# Side-chain changes in an antibody against a RelE-like nuclease domain protein

The target is a Phage-Barnase-EndoU-ColicinE5/D-RelE like nuclease 3 domain-containing protein from Bacteria candidate phyla, or possibly one domain of it. The binding site spans helices, strands and loops, and mixes hydrophobic side chains with charged ones.

Target sequence: MVLTMDVQIDIKEVTIEFNEEKNLLLKETRKISFDEIIEAIDKNQILDDIEHRDKKRYLQQKILVVRVKNYVYAILYVRDKKRGVIFLKTIYPSRVLTKKYIK

The binder is an antibody Fv, starting from this design: VH: EVQLVQSGAEVKKPGESLKISCKGSGYTSTGLPVGWVRQMPGKGLEWMGIIFPGVSIIRYSPSFQGQVTISADKSITTAYLQWSSLKASDTAMYYCARIDYPSPSDYQLLWGQGTLVTVSS VL: DIVMTQTPLSSPVTLGQPASISCRSSQSLPPIIRILILSWLQQRPGQPPRLLIYEASFRASGVPDRFSGSGAGTDFTLKISRVEAEDVGVYYCMQSPDFLWTFGGGTKVEIK

Backbone model:
Amino acid sequence: MVLTMDVQIDIKEVTIEFNEEKNLLLKETRKISFDEIIEAIDKNQILDDIEHRDKKRYLQQKILVVRVKNYVYAILYVRDKKRGVIFLKTIYPSRVLTKKYIK
Amino acid sequence: EVQLVQSGAEVKKPGESLKISCKGSGYTSTGLPVGWVRQMPGKGLEWMGIIFPGVSIIRYSPSFQGQVTISADKSITTAYLQWSSLKASDTAMYYCARIDYPSPSDYQLLWGQGTLVTVSS
Amino acid sequence: DIVMTQTPLSSPVTLGQPASISCRSSQSLPPIIRILILSWLQQRPGQPPRLLIYEASFRASGVPDRFSGSGAGTDFTLKISRVEAEDVGVYYCMQSPDFLWTFGGGTKVEIK
Repeated sequence: MVLTMDVQIDIKEVTIEFNEEKNLLLKETRKISFDEIIEAIDKNQILDDIEHRDKKRYLQQKILVVRVKNYVYAILYVRDKKRGVIFLKTIYPSRVLTKKYIK
Repeated sequence: EVQLVQSGAEVKKPGESLKISCKGSGYTSTGLPVGWVRQMPGKGLEWMGIIFPGVSIIRYSPSFQGQVTISADKSITTAYLQWSSLKASDTAMYYCARIDYPSPSDYQLLWGQGTLVTVSS
Repeated sequence: DIVMTQTPLSSPVTLGQPASISCRSSQSLPPIIRILILSWLQQRPGQPPRLLIYEASFRASGVPDRFSGSGAGTDFTLKISRVEAEDVGVYYCMQSPDFLWTFGGGTKVEIK
């Protein structure tokens, strides 16, 4: 059984959470961490916040588009309205988004 | 140049144990993730699981959980796939593979050459 | 369970003519994520698979420009503009969200 731990970090007026096991996996495999994403958010590097409106059951998943250095990442997240937090689920480095937002 | 080199073909009988290997070359392996893929004769590709040696995490496909053991030895940059008791239905080609981002703009999926495992009476 | 559906199952093609292979995933993810996690693989007879296309449309290193990928939303396409003898093999679409790999059933390309 793999143990999971959630980490909570407050930035400005937003509480952000993520799972630390996922964070370690991202560092190892995608060379990017939630800590780096949160730092970029704090430095006003959010390029877009995409809500995919689906008439079915998937309306609550959203995408933050964030720049870190000279590359762009898509962050899958959900809002937990009961707890007033944003939970970061994963990070995708993206050549498609980098070309779209950085020329 | 990065390569994944697998151990040689195996011919086994039902009930025997087996451990096959996948060795990385051309890089350090302490954080090298390695996935395992089965291809039964004449069939498609099936993901079996992945190991992250740098953080000691293993994830199995639900279809393979409890059927095989994935492990690694970081000191020799090698991942392993093993069975405690082989079945004839384990006859297949087994590949190791790795997804890597050597830079944010560069994506790689590297494959070993395959290990043919034949299990027959 | 996530299902990747490829069509056709077999694509016999005259040398020098185009081939087109389709892939659809049952996984419910935002459209941009579906693009980011979609890859195409080629497996020539007797060889391991190799990466052709990642993020739906980017060619991997060393892949000839006669291979192209496209698509958005739910459906993705791999095209070979002019099939050569060396393109014979089985082609797989693949999704890899969160280190979980799912393969399509494969499409055999062969010369008729």

Binder residues are marked HC (heavy chain) or LC (light chain), and unmarked residues belong to the target. Numbering is sequential along each chain. All structures and binding outcomes here come from prediction rather than measurement.

## LC glutamate 55 to glutamine and LC aspartate 98 to threonine

This mutant scores far below the starting design. Originally, LC Glu55 hydrogen-bonds to the backbone of Arg95 and Val96, while LC Asp98 forms a salt bridge with Lys22 and a hydrogen bond with Thr90. Removing negative charge near these basic residues may be costly, but the mutant has no reliable modelled placement to confirm it.

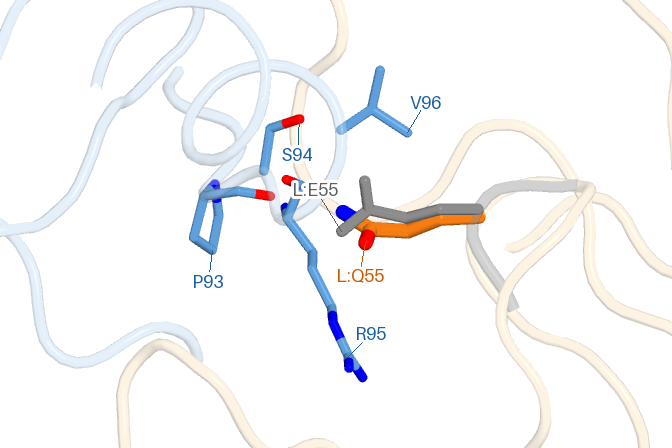
LC glutamate 55 (gray) to glutamine (orange), overlaid on the earlier pose, with target Ser94, Arg95 and Val96 in blue. Only one of the repeated predictions is pictured each time, with dashes for its possible hydrogen bonds; the text goes by what most predictions agree on, which may be fewer bonds.

## HC leucine 32 to asparagine, LC phenylalanine 58 to threonine and LC aspartate 98 to asparagine

Computed binding goes down sharply. In the starting design, HC Leu32 only grazes Glu28, whereas LC Phe58 lies against Arg95, Val96 and Lys99. Threonine offers less surface than a ring, and asparagine keeps aspartate's shape without its charge. Either loss could matter, though the new contacts are uncertain.

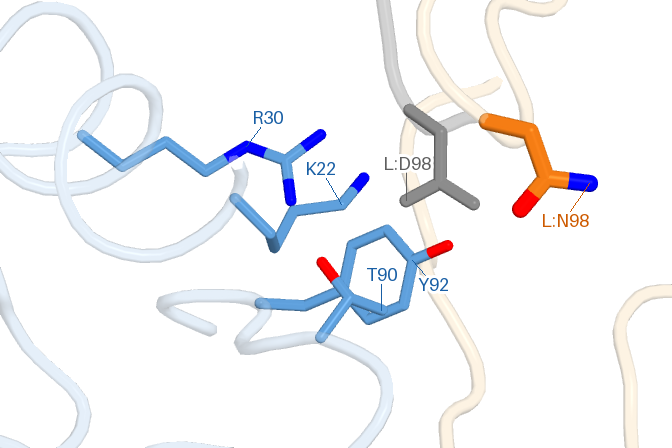
LC aspartate 98 to asparagine, overlaid on the earlier pose near Lys22, Arg30, Thr90 and Tyr92.

## LC leucine 36 to histidine and LC aspartate 98 to glutamine

The pair is predicted to destabilize the complex greatly. LC Leu36 normally rests on Tyr92 and Ser94, where a polar ring may fit poorly. No dependable arrangement emerges for the mutant. Every neutral replacement of LC Asp98 has accompanied a large drop, suggesting that its charge matters, although none is tested alone.

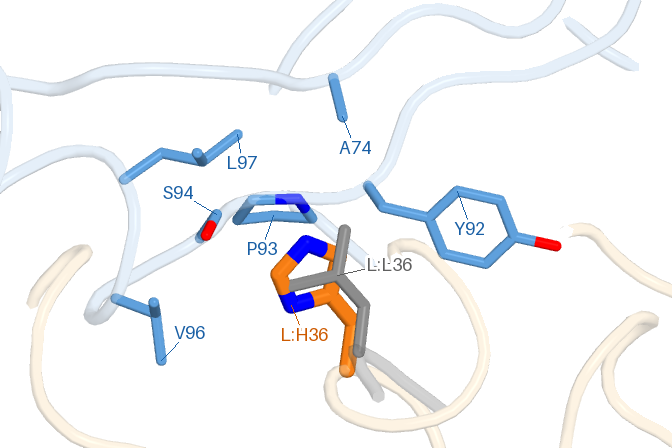
LC leucine 36 to histidine, with Tyr92, Ser94 and neighbouring target residues.

## HC valine 55 to asparagine and HC proline 104 to phenylalanine

These changes score well below the start. HC Val55 makes a hydrophobic contact with Leu24, and HC Pro104 sits against Tyr71, hydrogen-bonding to it through the loop's backbone. Asparagine adds polarity, while phenylalanine adds bulk and frees the backbone. The prediction is too uncertain to show which is harmful.

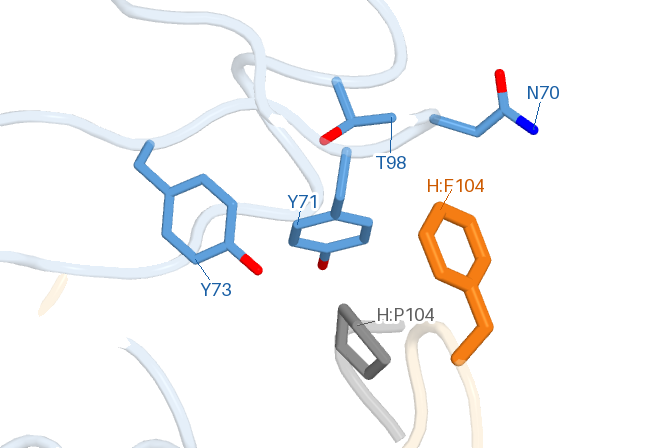
HC proline 104 to phenylalanine, placed on the earlier pose beside Tyr71 and Tyr73.

## HC tyrosine 101 to arginine and LC leucine 100 to proline

Computed binding falls steeply. HC Tyr101, in CDR-H3, leans on Arg30 and Pro93, so arginine there might meet charge repulsion. LC Leu100 has no lasting target contact, but proline could distort CDR-L3. Without a trustworthy mutant structure, both ideas remain inferences.

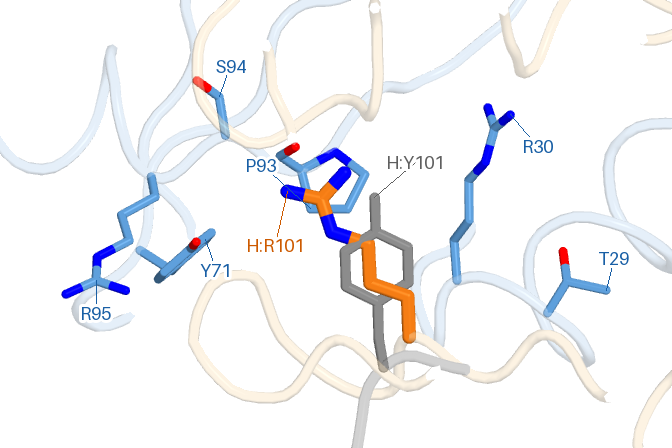
HC tyrosine 101 to arginine, placed on the earlier pose near Arg30 and Pro93.

## HC tyrosine 101 to arginine, HC serine 105 to glutamate and LC leucine 100 to proline

This mutant also scores far below the start. It repeats the previous pair and puts an acid where the small HC Ser105 meets Tyr71. Glutamate balances the added positive charge, yet restores neither computed binding nor a well-defined complex.

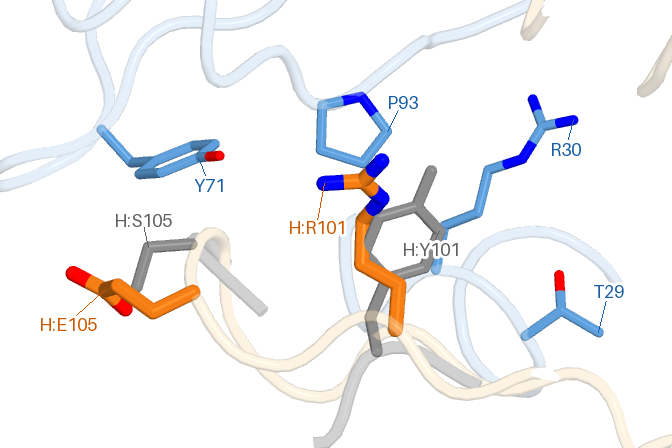
HC tyrosine 101 to arginine and HC serine 105 to glutamate, overlaid on the earlier pose with Thr29, Arg30, Tyr71 and Pro93.

## HC phenylalanine 52 to tryptophan, LC serine 28 to leucine and LC glutamate 55 to valine

Together these are predicted to destabilize the complex severely. HC Phe52 covers Leu25 and Thr29, where tryptophan may be too large, while LC Ser28 merely brushes Tyr58. Valine's side chain cannot accept the hydrogen bonds that LC Glu55 receives from the target backbone. The mutant cannot be placed reliably, and the start remains the best design so far.

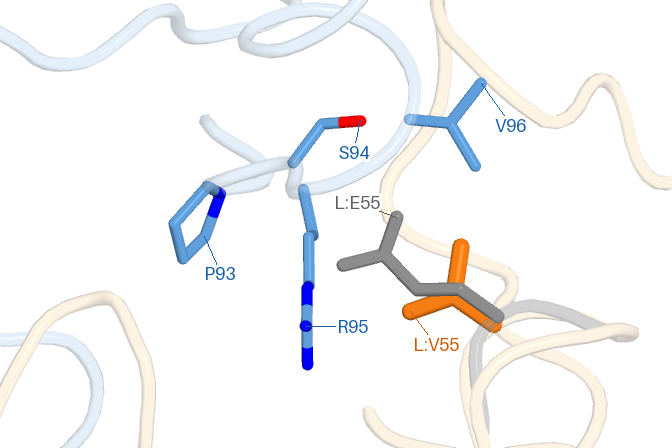
LC glutamate 55 to valine, overlaid on the earlier pose beside Ser94, Arg95 and Val96.

## LC arginine 34 to alanine and LC serine 96 to aspartate

Computed binding goes up, and both changes are carried forward. Direct contacts explain little: LC position 34 has no persistent partner on the target, and LC position 96 only skims Arg30 before and after. Elsewhere, HC Asp100 gains a salt bridge with Lys31. Both changes make the binder less positive, which may suit a site rich in lysine and arginine.

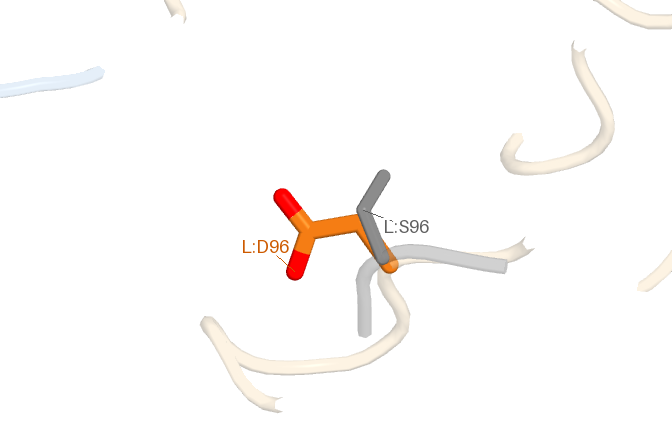
LC serine 96 to aspartate, with no target residue near enough to draw.

## LC phenylalanine 58 to threonine and LC phenylalanine 99 to leucine

The mutant scores far below the best design so far. LC Thr58 keeps Arg95 but no longer reaches Val96 or Lys99. LC Leu99 keeps Leu25 and Thr29 but loses Arg30. LC Tyr54 also gives up its hydrogen bond and packing with Arg95. The broad rings probably cover the target's long basic side chains better than smaller residues can.

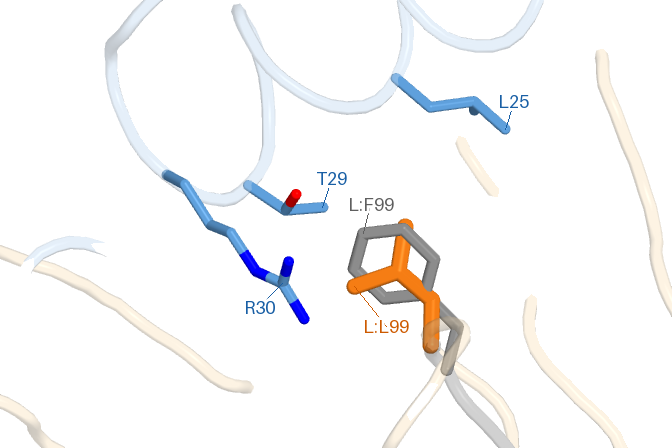
LC phenylalanine 99 to leucine, with Leu25, Thr29 and Arg30.

## HC serine 105 to phenylalanine, LC serine 28 to threonine and LC tyrosine 54 to leucine

Here computed binding goes down. HC Phe105 keeps Tyr71, reaches Arg95 and Thr98, and adds a backbone hydrogen bond to Arg95, while LC Thr28 stays peripheral. However, LC Leu54 lacks the framework tyrosine's hydrogen bond and scarcely meets Arg95, and the HC Asp100 salt bridge disappears. The losses seem to outweigh the added packing.

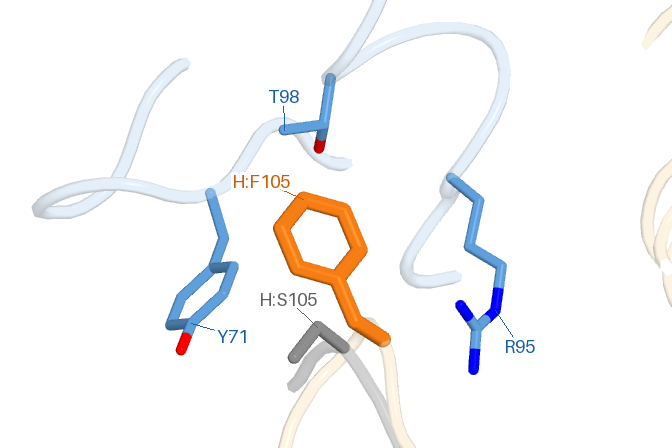
HC serine 105 to phenylalanine, with Tyr71, Arg95 and Thr98.

## HC leucine 32 to glutamine, HC phenylalanine 52 to asparagine and LC proline 30 to leucine

This combination is predicted to stabilize the complex and becomes the best design so far. HC Gln32 hydrogen-bonds to the backbone of Glu28, which leucine's side chain cannot do. LC Leu30 keeps His52 and Ile63 and exchanges Leu76 for Tyr58 and Gln61. HC Asn52 holds Leu25 but loses Thr29. Meanwhile, HC Val55 gains Leu25 and HC Asp100 loses its salt bridge. The gain belongs to the group, and not every member need help.

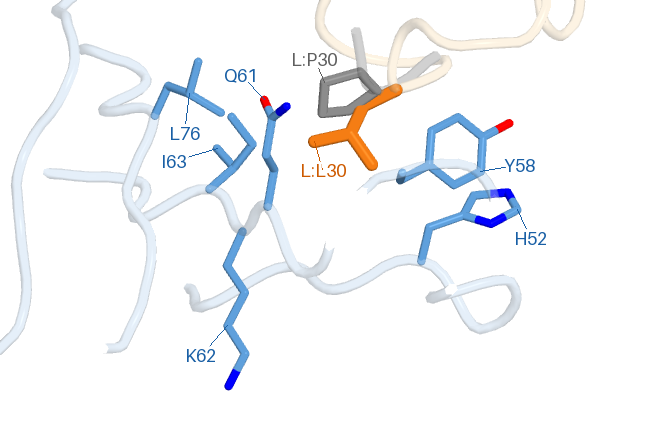
LC proline 30 to leucine, among His52, Tyr58, Gln61, Ile63 and Leu76.

## HC aspartate 106 to glutamate and LC leucine 30 to aspartate

The result scores below the best design so far. Neither acid at HC position 106 engages the target consistently. LC Asp30 retains His52 and Ile63 but loses Tyr58 and Gln61, although LC Ile32 gains contact with Ile50 and Ile63. Placing a charge against this partly hydrophobic patch is a likely cost.

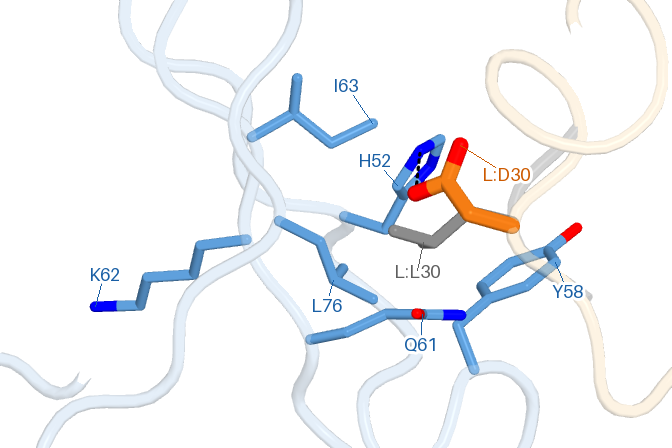
LC leucine 30 to aspartate, with His52, Tyr58, Gln61 and Ile63.

## HC proline 104 to leucine and LC glutamate 55 to aspartate

Computed binding goes down by a wide margin. HC Leu104 preserves proline's interactions with Tyr71. LC Asp55, however, loses the hydrogen bonds to Ser94 and the backbone of Arg95 and Val96, and hardly reaches Arg95. Aspartate has the same charge but is one carbon shorter, so reach appears important. Contacts also shift in CDR-H3 and CDR-L1, and the HC change may share responsibility.

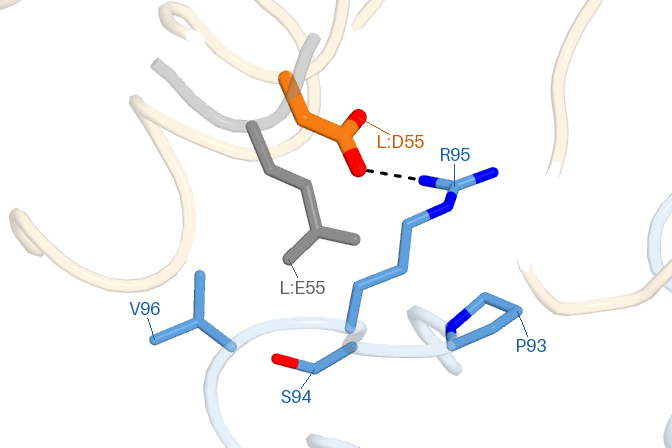
LC glutamate 55 to aspartate, beside Ser94, Arg95 and Val96.

## LC isoleucine 33 to valine, LC phenylalanine 58 to glutamine and LC aspartate 96 to glutamate

This mutant scores about level with the best design so far and is not carried forward. LC Val33 still meets Ile63 and Tyr92, LC Glu96 keeps the negative charge and grazes Arg30, and LC Leu36 slips off Ser94. LC Gln58 lies along Arg95 and Val96 and hydrogen-bonds to Lys99, suggesting that a long polar side chain can substitute for the ring.

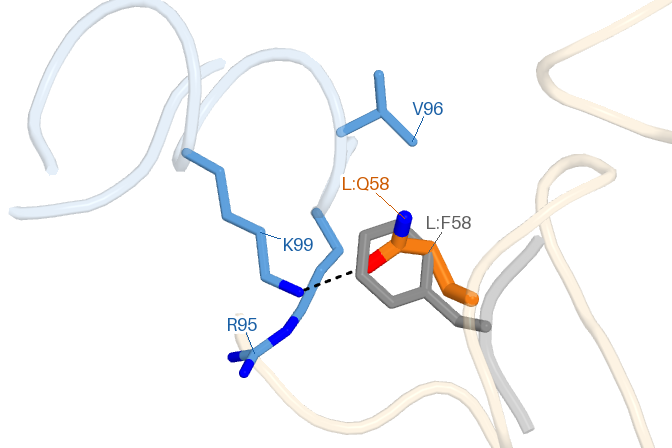
LC phenylalanine 58 to glutamine, with Arg95, Val96 and Lys99.

## HC asparagine 52 to phenylalanine and HC glutamine 108 to lysine

Computed binding goes up, and both changes are kept. The restored HC Phe52 covers Thr29 as well as Leu25. Nearby, HC Ile57 regains Leu25 and HC Arg59 its salt bridge with Glu21, while HC Val55 leaves Leu25. HC Pro104 gains Tyr73 but loses its hydrogen bond to Tyr71. HC position 108 makes no sustained contact either way, so the ring is the more evident explanation, though an indirect effect of lysine remains possible.

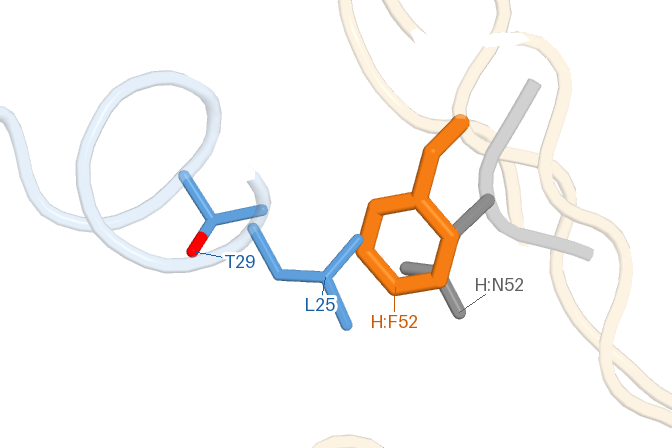
HC asparagine 52 to phenylalanine, with Leu25 and Thr29.

## The resulting design and what the target favors

The best design overall is: VH: EVQLVQSGAEVKKPGESLKISCKGSGYTSTGQPVGWVRQMPGKGLEWMGIIFPGVSIIRYSPSFQGQVTISADKSITTAYLQWSSLKASDTAMYYCARIDYPSPSDYKLLWGQGTLVTVSS VL: DIVMTQTPLSSPVTLGQPASISCRSSQSLLPIIAILILSWLQQRPGQPPRLLIYEASFRASGVPDRFSGSGAGTDFTLKISRVEAEDVGVYYCMQDPDFLWTFGGGTKVEIK

It scores far above the start, with a confidently predicted interface. It differs by HC Gln32, HC Lys108, LC Leu30, LC Ala34 and LC Asp96.

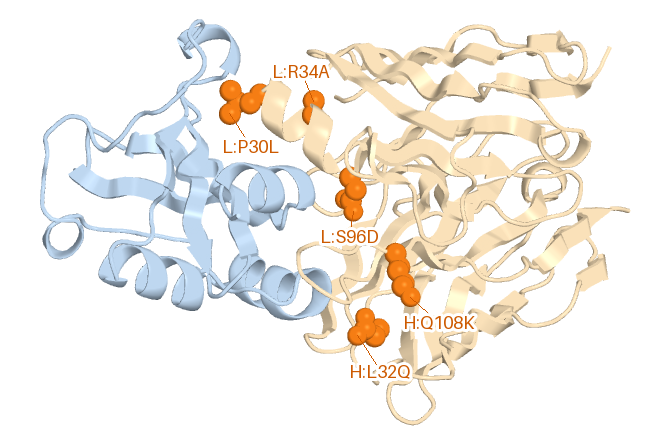
The final complex, with the target pale blue, the binder pale orange and side chains that differ from the start as orange spheres.

Because the changes come in groups, preferences at single positions are inferences. Around Arg95, the predictions favor glutamate at LC 55 to reach the target backbone, tyrosine at LC 54, and phenylalanine or possibly glutamine at LC 58. Opposite Lys22, they favor aspartate at LC 98.

Along the helix bearing Leu25, Thr29 and Arg30, they favor the rings of HC Phe52, HC Tyr101 and LC Phe99. Nonpolar side chains appear to suit LC 30, LC 33 and LC 36, with proline at HC 104 against Tyr71.

The predictions argue against neutralizing LC Glu55 or LC Asp98, shortening LC Glu55, swapping the contacting rings for short side chains, or placing a charge at LC 30 or an arginine at HC 101.